# Designing a minibinder against the methyltransferase RsmD

The target is the 16S rRNA (guanine(966)-N(2))-methyltransferase RsmD from an unclassified Candidatus Epulonipiscium.

Target sequence: MRVIGGTRRGTKLQSLEGETTRPTTDRIKETLFNMINFDLPECTFLDLFSGSGSIGIEALSRGAKEAIFVEKDKEAFQIIRKNIEKTRLQENSIVHNREVEKVFKMLSKKEFDVIFMDPPYHYENIEDILYKIVENNILAKDGKIIIENSSDALPVKCNKLKIVREKVFRTTTLTFWEKI

Starting binder sequence: QLSPKDEKRVLNFHGYTERLLAALREAAARGDASQERVNTAEAFVAAVGMVAERVRIGQEARRRGLPQ

Structure prediction before any mutation:
């Protein structure tokens, strides 16, 4: 996989074990960043369930001021750090090797302009994550939450947030949320 | 003319260009970039700054209830 745009465009990123670069994954990443391109300069970005870190790194490459990565898997955590080093984005990155469900109190002193999450397949606690984002006041007033989820997943509800946009790929849907 | 969201985007873009200019000046101080590149970037950032300043003036006028 690679950085698609911005100041680090073309830099090859290390993938998780057994993972290969997929055209669909790159297409989803490119579409996502085209949709939020004007929100990225000087933004504070949160990458939950970061995996290899490719989303948060792309945000930094496209002008985000800071990205925070949360990933519980120790192997993935090390890959995020290697990829940040390869892109020379260390000064703008904070990486937490923590469960997403347990990170919100440490994040409560920050407000994020963009919060991205790509939870594992069959993850059942998305509504709890949204509740914690609101409860800990980490979403900026005009900020957005972007959820990558399976297209066949049950609807997600949160009474303090509204869905403002959806983009459906075959098996994957991006939903964009803002404060009411 | 601009929505509050677009005003924020302009101000943030200006801040980003200022951060890139600071990095370019540091590279030039190390000999890793020419002064000509710095001068060109400074002119660009100044032009963006003029647009950003108009946004700030409009925001202040609206805050005070003045015509724009």
């Amino acid at each position: 996989m690679r950085v698609i745009g911005g100041t680090r465009r073309g830099t090859k990123l290390q993938s998780l074990e057994g993972e290969t670069t997929r055209p669909t994954t790159d297409r989803i990443k490119e579409t996502l960043f085209n949709m939020i391109n004007f929100d990225l300069p000087e933004c504070t970005f949160l990458d939950l369930f970061s995996g290899s870190g490719s989303i948060g790194i792309e945000a930094l490459s496209r002008g985000a001021k800071e990205a925070i990565f949360v990933e519980k898997d120790k192997e993935a955590f090390q890959i995020i750090r290697k990829n940040i080093e390869k892109t020379r984005l260390q000064e703008n990155s904070i990486v937490h090797n923590r469960e997403v469900e347990k990170v919100f109190k440490m994040l409560s002193k920050k407000e994020f302009d963009v919060i991205f999450m790509d939870p594992p397949y069959h993850y059942e606690n998305i509504e709890d994550i949204l509740y914690k984002i609101v409860e800990n006041n980490i979403l900026a007033k005009d900020g957005k939450i972007i959820i990558e989820n399976s297209s066949d997943a049950l609807p997600v509800k949160c009474n303090k947030l509204k869905i403002v946009r959806e983009k459906v790929f075959r098996t994957t849907t991006l939903t964009f949320w803002e404060k009411i | 003319q601009l929505s509050p969201k677009d005003e924020k985007r302009v101000l943030n873009f200006h801040g980003y260009t200022e951060r890139l200019l600071a990095a370019l000046r540091e590279a030039a101080a190390r000999g890793d970039a020419s002064q000509e590149r710095v001068n060109t970037a400074e002119a660009f950032v100044a032009a963006v700054g003029m647009v950003a300043e108009r946004v700030r003036i409009g925001q202040e006028a609206r805050r005070r209830g003045l015509p724009q």

Structures and binding effects alike are computed here, the latter from an interface score, and nothing has been measured in an experiment.

## 1. Arg9, Tyr16 and Arg19

The first trial changes three residues on the binder's helix 1: leucine in place of Arg9, arginine in place of Tyr16 and glutamate in place of Arg19. Arg9 lies against the target's Phe38 and forms a salt bridge with its Asp39, with the target's Lys144 also nearby. Tyr16 covers target residues Pro41, Glu42 and Gly63. Arg19 pairs with the target's Glu42, and its side chain hydrogen-bonds to the backbone of Gly63.

The triple mutant is predicted to be a much worse binder, so the starting design remains the current lead. The model no longer places the complex with confidence, leaving no new contacts to read. One likely contributor is Glu19, which would set a negative charge against the target's Glu42, but the three mutations can't be separated.

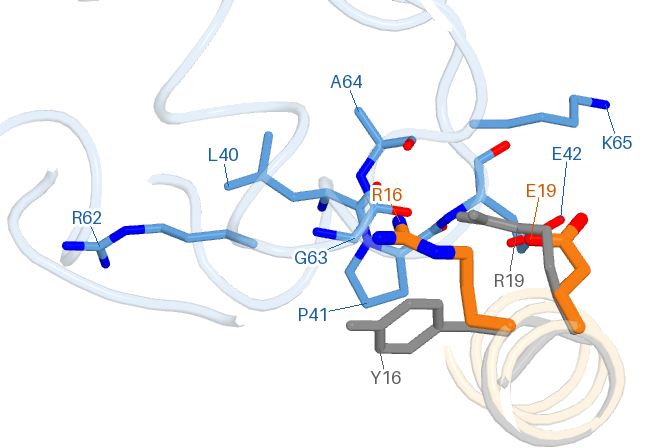
Arginine in place of Tyr16 and glutamate in place of Arg19, laid onto the earlier pose near target residues Pro41, Glu42 and Gly63 (old side chains gray, new ones orange, target blue). These views use one predicted model apiece and draw its polar contacts as dashes; only those that persist from model to model count as bonds in the text.

## 2. Lys8

This trial makes one mutation on helix 1, alanine in place of Lys8. The lysine forms a salt bridge with the target's Asp113.

On this prediction, the mutation would make binding weaker, and the current lead stays. Ala8 makes no lasting contact with the target. The probable reason is simple: alanine has no charge to offer Asp113.

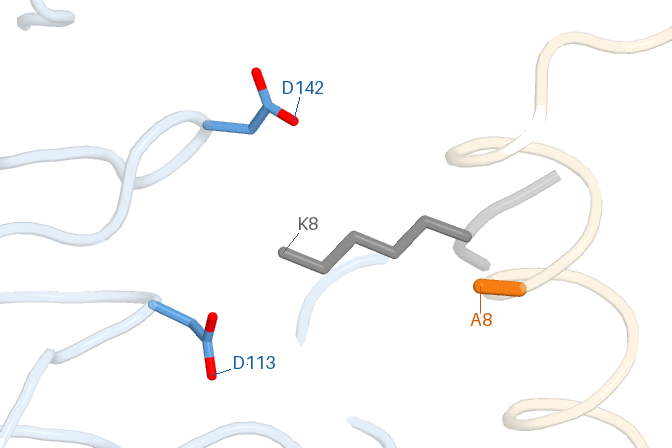
Alanine in place of Lys8, with target residues Asp113 and Asp142.

## 3. Lys5, Arg9 and Asn12

Three helix 1 residues change together: isoleucine in place of Lys5, isoleucine in place of Arg9 and glutamate in place of Asn12. Lys5 sits near the target's Lys144, a pairing of like charges. Arg9 holds Phe38 and Asp39 as before, and Asn12 rests against the target's Glu42.

Against the target, this variant is predicted to perform far worse than the current lead, which is kept. Its pose is too uncertain to interpret. The set removes Arg9's charge opposite Asp39 and puts a new negative charge beside Glu42, and either could plausibly hurt. The trial doesn't show which matters more.

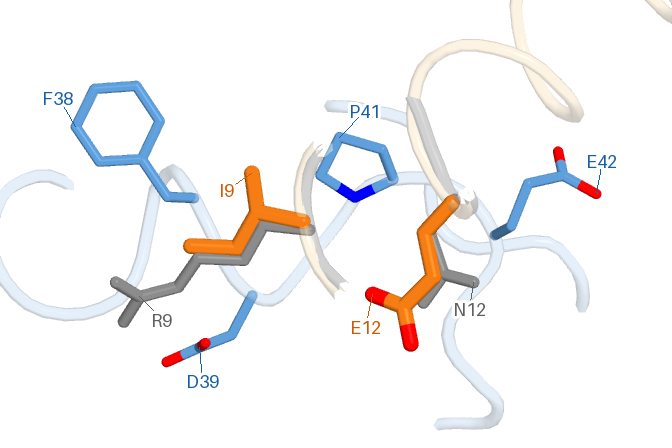
Isoleucine in place of Arg9 and glutamate in place of Asn12, laid onto the earlier pose near target residues Phe38, Asp39 and Glu42.

## 4. Gly15 and Gln35

Here alanine takes the place of Gly15 on helix 1, and glutamate the place of Gln35 on helix 2. Gly15 only grazes the target's Glu42, while Gln35 has no steady contact with the target.

The predicted affinity of the binder for the target increases, and the double mutant becomes the current lead. Ala15 now sits firmly against Glu42, while Glu35 still touches nothing on the target. The extra methyl group may help by filling space there, but the share owed to each mutation is unknown.

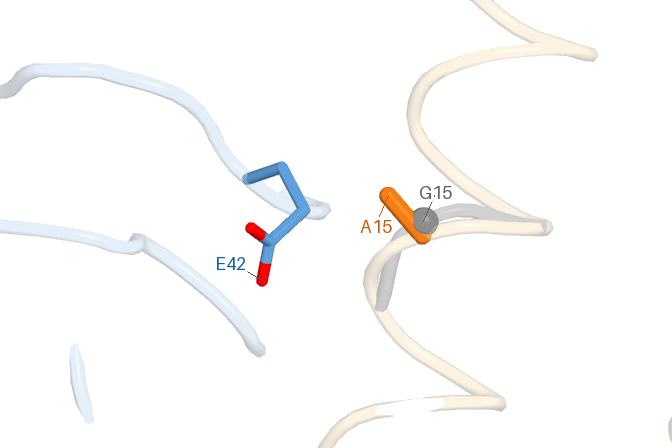
Alanine in place of Gly15, beside the target's Glu42.

## 5. Arg19

Glutamine replaces Arg19 on its own. In the current lead, Arg19 forms a salt bridge with the target's Glu42, and its side chain hydrogen-bonds to the backbone of Gly63 and Ala64.

Glutamine in place of Arg19 gives what is predicted to be a much worse binder, and the current lead stands. Gln19 makes only slight contact with the target's Thr7 and Glu42. Elsewhere, Asn12, Phe13 and Tyr16 gain contacts with Pro41, Phe38 and Arg62 respectively, but Lys5 loses a salt bridge with Glu178, Lys8 loses Asp113, and Arg9 loses Phe38. Glutamine is polar but uncharged, so the missing salt bridge with Glu42 is a likely cause.

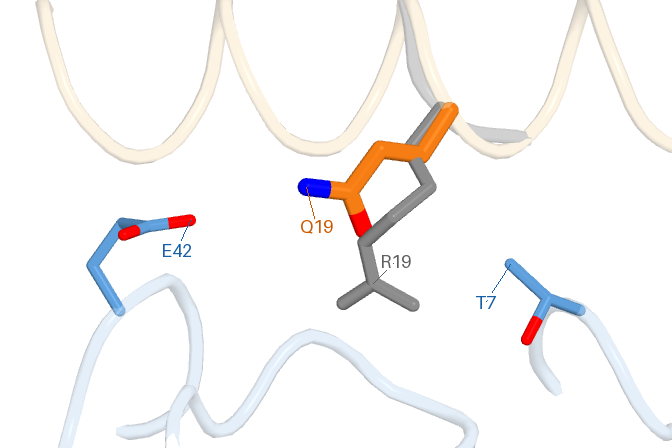
Glutamine in place of Arg19, near target residues Thr7 and Glu42, with the old binder laid onto the new pose.

## 6. Tyr16

Aspartate takes the place of Tyr16, the aromatic residue that covers the target's Pro41, Glu42 and Gly63.

On this prediction, the mutation would make binding much weaker, so it isn't carried forward. No reliable pose emerges. Aspartate gives up the broad aromatic surface and adds a negative charge near Glu42, which probably accounts for the loss.

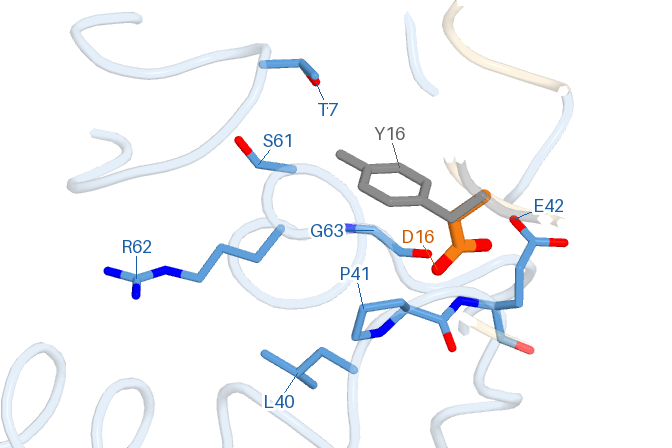
Aspartate in place of Tyr16, laid onto the earlier pose near target residues Pro41, Glu42 and Gly63.

## 7. Asn12

Arginine replaces Asn12, which lies against the target's Glu42 in the middle of helix 1.

Against the target, the arginine variant is predicted to perform better than the current lead, and it takes over that role. Arg12 keeps the contact with Glu42 and adds a salt bridge with Asp113. A long, positively charged side chain appears well suited to this acidic stretch.

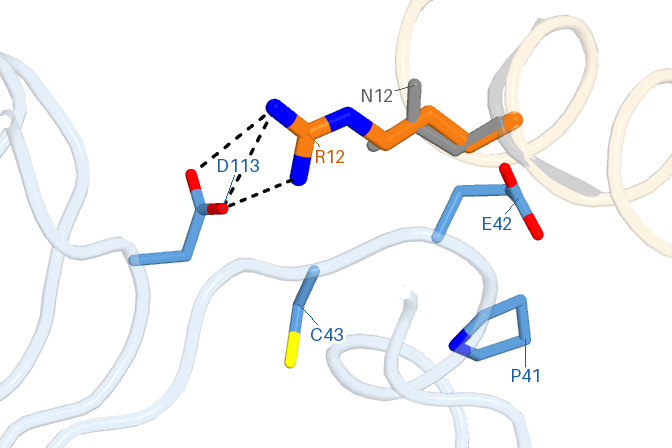
Arginine in place of Asn12, near target residues Glu42 and Asp113.

## 8. Lys5 and Arg19

This trial pairs tyrosine in place of Lys5 with glycine in place of Arg19. Lys5 now bridges to the target's Glu178, though still close to Lys144. Arg19 holds Glu42 and the backbone of Gly63 and Ala64.

The predicted affinity decreases sharply relative to the current lead, which is retained. The modelled complex is too uncertain to give contacts. Both mutations remove a positive charge that faces an acidic target residue, a likely but unseparated cause.

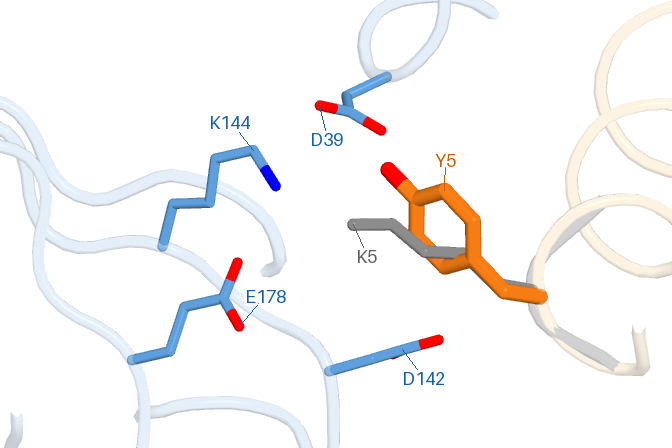
Tyrosine in place of Lys5, laid onto the earlier pose near target residues Lys144 and Glu178.

## 9. Lys5, Arg12 and Gln68

Glutamine replaces Lys5, asparagine returns in place of Arg12, and alanine replaces Gln68 in a loop. Lys5 bridges to the target's Glu178, Arg12 touches Glu42 and bridges to Asp113, and Gln68 has no steady contact.

The triple mutant is predicted to be a much worse binder, and the current lead remains. Gln5 lightly meets Asp39, Asp142 and Lys144, Asn12 keeps only Glu42, and Ala68 touches nothing. Two salt bridges are gone, which probably matters, though their separate costs are unknown.

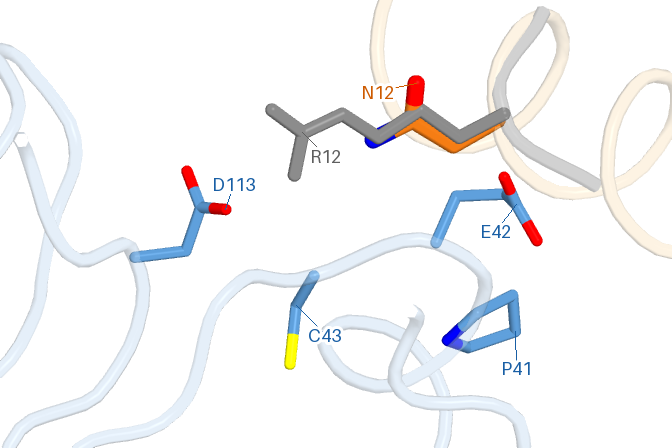
Asparagine in place of Arg12, near target residues Glu42 and Asp113.

## 10. Glu36

Leucine replaces Glu36 on helix 2, a residue without steady target contact in the current lead.

On this prediction, the mutation would make binding weaker, and the lead doesn't change. Leu36 also makes no steady contact. Phe13, Val38 and the binder's Glu42 gain contacts with the target's Phe38, Thr7 and Gly6, while Arg19 loses its hydrogen bond to the backbone of Ala64. These mixed shifts don't clearly explain the result.

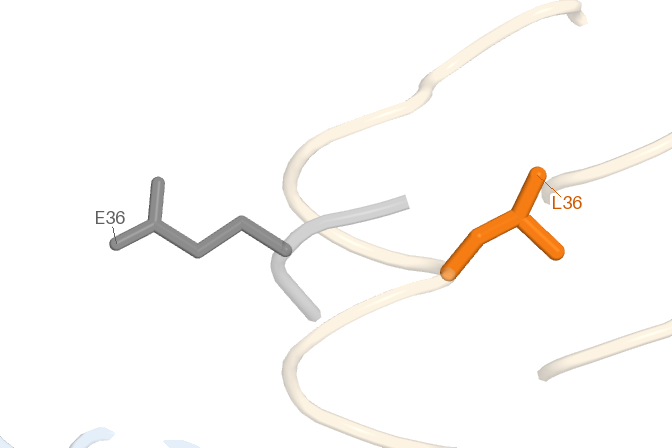
Leucine in place of Glu36, with the old binder laid onto the new pose and no target residue close enough to be drawn.

## 11. Lys8, Tyr16 and Arg19

Glutamine replaces Lys8, glycine replaces Tyr16 and lysine replaces Arg19. Lys8 bridges to the target's Asp113 and Asp142, Tyr16 covers Pro41, Glu42 and Gly63, and Arg19 holds Glu42 and the nearby backbone.

Against the target, this variant is predicted to perform far worse than the current lead, which is kept. No contacts can be read with confidence. Lysine preserves the charge at position 19, but glycine removes the whole tyrosine side chain, a plausible major loss within a set that can't be untangled.

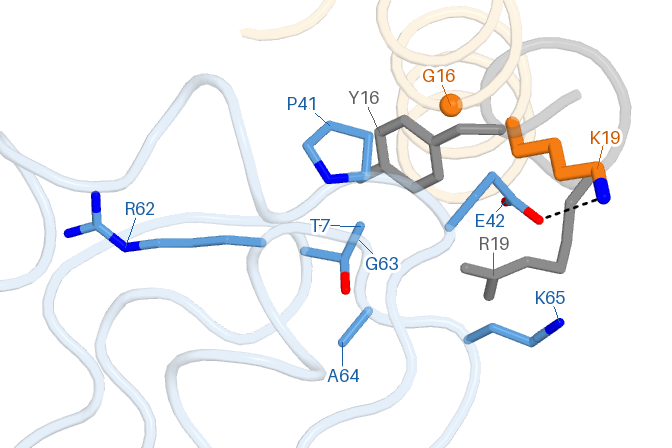
Glycine in place of Tyr16 and lysine in place of Arg19, near target residues Pro41, Glu42 and Gly63.

## 12. Ala47

Histidine replaces Ala47 on helix 2, at a position with no steady target contact.

The predicted affinity decreases relative to the current lead, so the alanine stays. His47 doesn't settle against the target either, and the contacts offer no explanation.

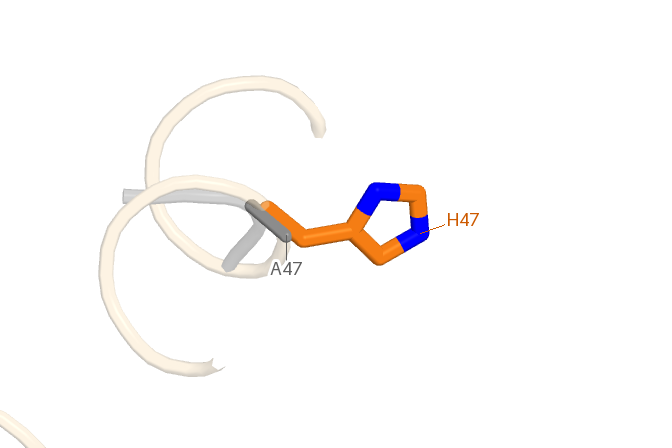
Histidine in place of Ala47, with no target residue close enough to be drawn.

## 13. Lys5 and Arg9

Tyrosine replaces Lys5, and glutamate replaces Arg9. Lys5 bridges to the target's Glu178, while Arg9 lies on Phe38 and bridges to Asp39.

The double mutant is predicted to be a much worse binder, and the current lead holds. The pose can't be trusted in detail. Glu9 would face Asp39 with the same charge, a likely penalty, although the tyrosine may contribute too.

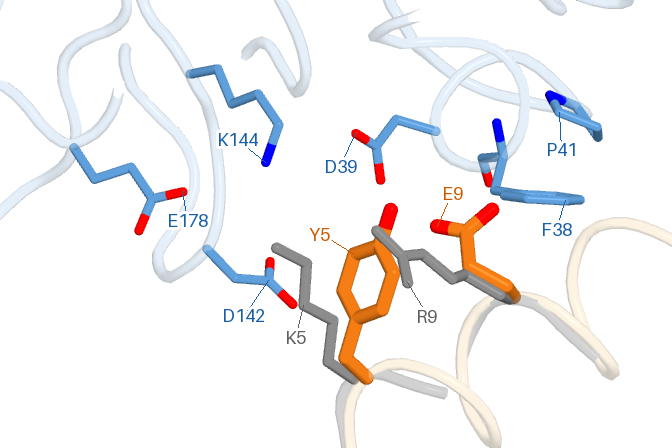
Tyrosine in place of Lys5 and glutamate in place of Arg9, laid onto the earlier pose near target residues Phe38, Asp39 and Glu178.

## 14. Lys8 and Arg9

Asparagine replaces Lys8, and methionine replaces Arg9. The lysine bridges to the target's Asp113 and Asp142, and the arginine serves both Phe38 and Asp39.

On this prediction, the pair would make binding much weaker, and neither mutation is kept. The new arrangement is unresolved. Methionine could still offer a greasy surface to Phe38, but two positive charges facing acidic residues are lost, which probably weighs more.

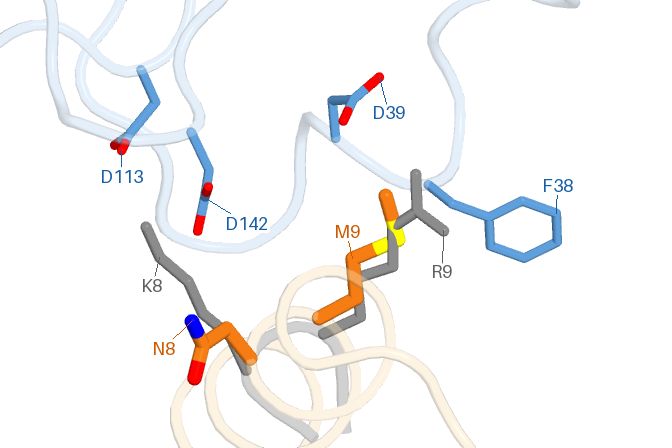
Asparagine in place of Lys8 and methionine in place of Arg9, near target residues Phe38, Asp39, Asp113 and Asp142.

## 15. Tyr16

Threonine replaces Tyr16 alone, at the site covering the target's Pro41, Glu42 and Gly63.

Against the target, the threonine variant is predicted to perform far worse than the current lead, which stays in place. Again there is no dependable pose. Threonine is small and not aromatic, so it probably can't cover the same surface.

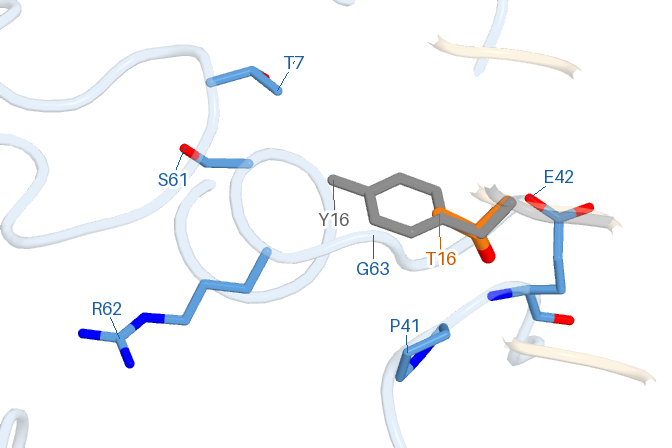
Threonine in place of Tyr16, laid onto the earlier pose near target residues Pro41, Glu42 and Gly63.

## 16. Phe13, Ala43 and Arg54

Isoleucine replaces Phe13 on helix 1, while glutamate replaces Ala43 and leucine replaces Arg54 on helix 2. Phe13 touches the target's Pro41 only slightly, and the other two have no steady contact.

The predicted affinity increases greatly, and the triple mutant becomes the current lead. Ile13 settles on Pro41, Glu43 on Thr7 and Leu54 on Phe38. The unchanged Glu36 now forms salt bridges with the target's Arg8 and Arg88, although Lys8 loses Asp113. Added nonpolar contact and new charge pairing probably both help, but no single mutation can claim the gain.

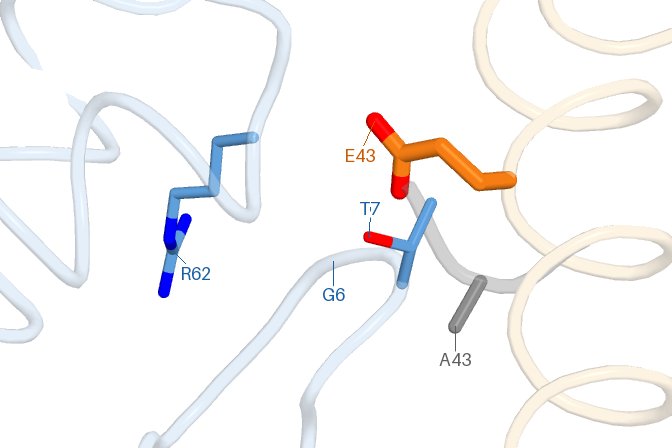
Glutamate in place of Ala43, near target residues Gly6, Thr7 and Arg62, with the old binder laid onto the new pose.

## 17. Arg9 and Tyr16

Asparagine replaces Arg9, and histidine replaces Tyr16. Arg9 still holds Phe38 and Asp39. Tyr16 now covers Pro41, Glu42, Arg62 and Gly63, and its side chain hydrogen-bonds to the backbone of Gly63.

The double mutant is predicted to be a much worse binder, and the current lead is unchanged. Its pose is unclear. Histidine is aromatic but smaller than tyrosine, and asparagine lacks arginine's charge, so both may contribute.

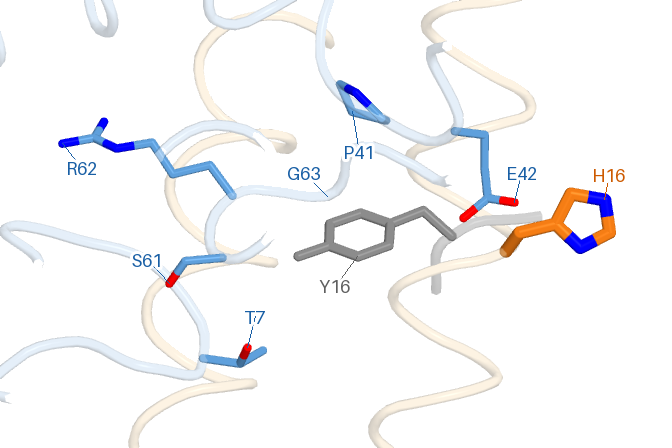
Histidine in place of Tyr16, laid onto the earlier pose near target residues Pro41, Glu42, Arg62 and Gly63.

## 18. Leu20, Glu43 and Leu54

Asparagine replaces Leu20 on helix 1, with arginine in place of Glu43 and phenylalanine in place of Leu54 on helix 2. Leu20 makes slight contact with the target's Thr7, Glu43 rests on Thr7, and Leu54 lies against Phe38.

On this prediction, the three mutations would make binding much weaker, and the current lead is retained. The model gives no firm placement. Arg43 would bring positive charge towards a target loop containing Arg8 and Arg9, one possible cause among three.

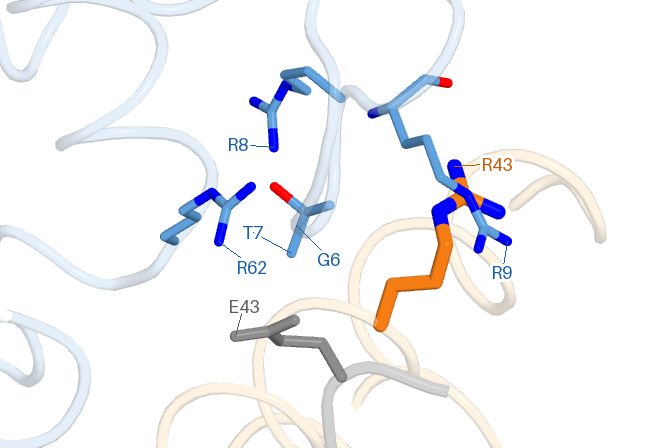
Arginine in place of Glu43, laid onto the earlier pose near target residues Thr7, Arg8 and Arg9.

## The best design

The overall best is the lead from trial 16, predicted to bind far better than the start. It combines Arg12, Ile13, Ala15, Glu35, Glu43 and Leu54.

Final binder sequence: QLSPKDEKRVLRIHAYTERLLAALREAAARGDASEERVNTAEEFVAAVGMVAELVRIGQEARRRGLPQ

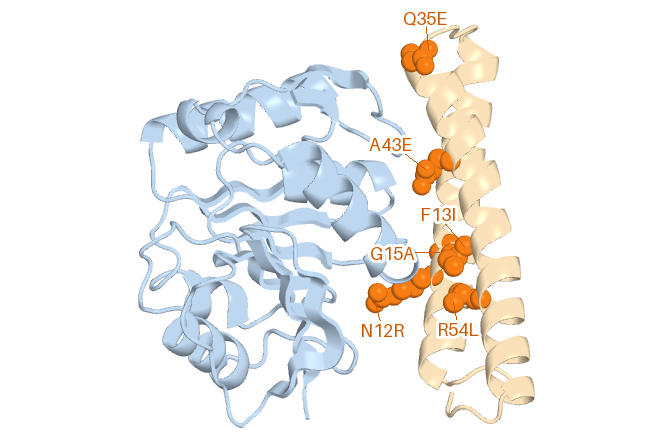
The whole final complex, with the target pale blue, the binder pale orange and the side chains that differ from the start shown as orange spheres.

## What this target wants from a binder

The predictions favor a positively charged helix 1 against the target's acidic residues. Position 19 wants arginine: glutamine alone is predicted to cost a great deal, and lysine was tried only alongside other mutations. Position 12 also favors arginine, which reaches both Glu42 and Asp113. Lysine at position 8 beats alanine in an early background, though its bridge to Asp113 is absent from the best design. Lys5 and Arg9 look worth keeping, but their replacements were always tested in company.

Position 16 wants tyrosine. Aspartate and threonine each fail badly in the predictions on their own, and arginine, glycine and histidine appear only in losing combinations.

Helix 2 seems to want two kinds of side chain: nonpolar ones such as Met50, Leu54 and Ile57 around the target's Phe38, and acidic ones such as Glu36 and the binder's Glu42 facing the target's Arg8, Arg9 and Arg88. Glu36 is predicted to be better than leucine even before its salt bridges appear. Ile13, Glu43 and Leu54 work as a set, as do Ala15 and Glu35, so their individual value remains open.

What to avoid, on these predictions, is removing positive charge opposite the acidic residues, shrinking Tyr16, or placing acidic side chains on helix 1 where it meets Asp39 and Glu42. Positions without contacts deserve care too: histidine at position 47 is predicted to weaken binding for no visible reason.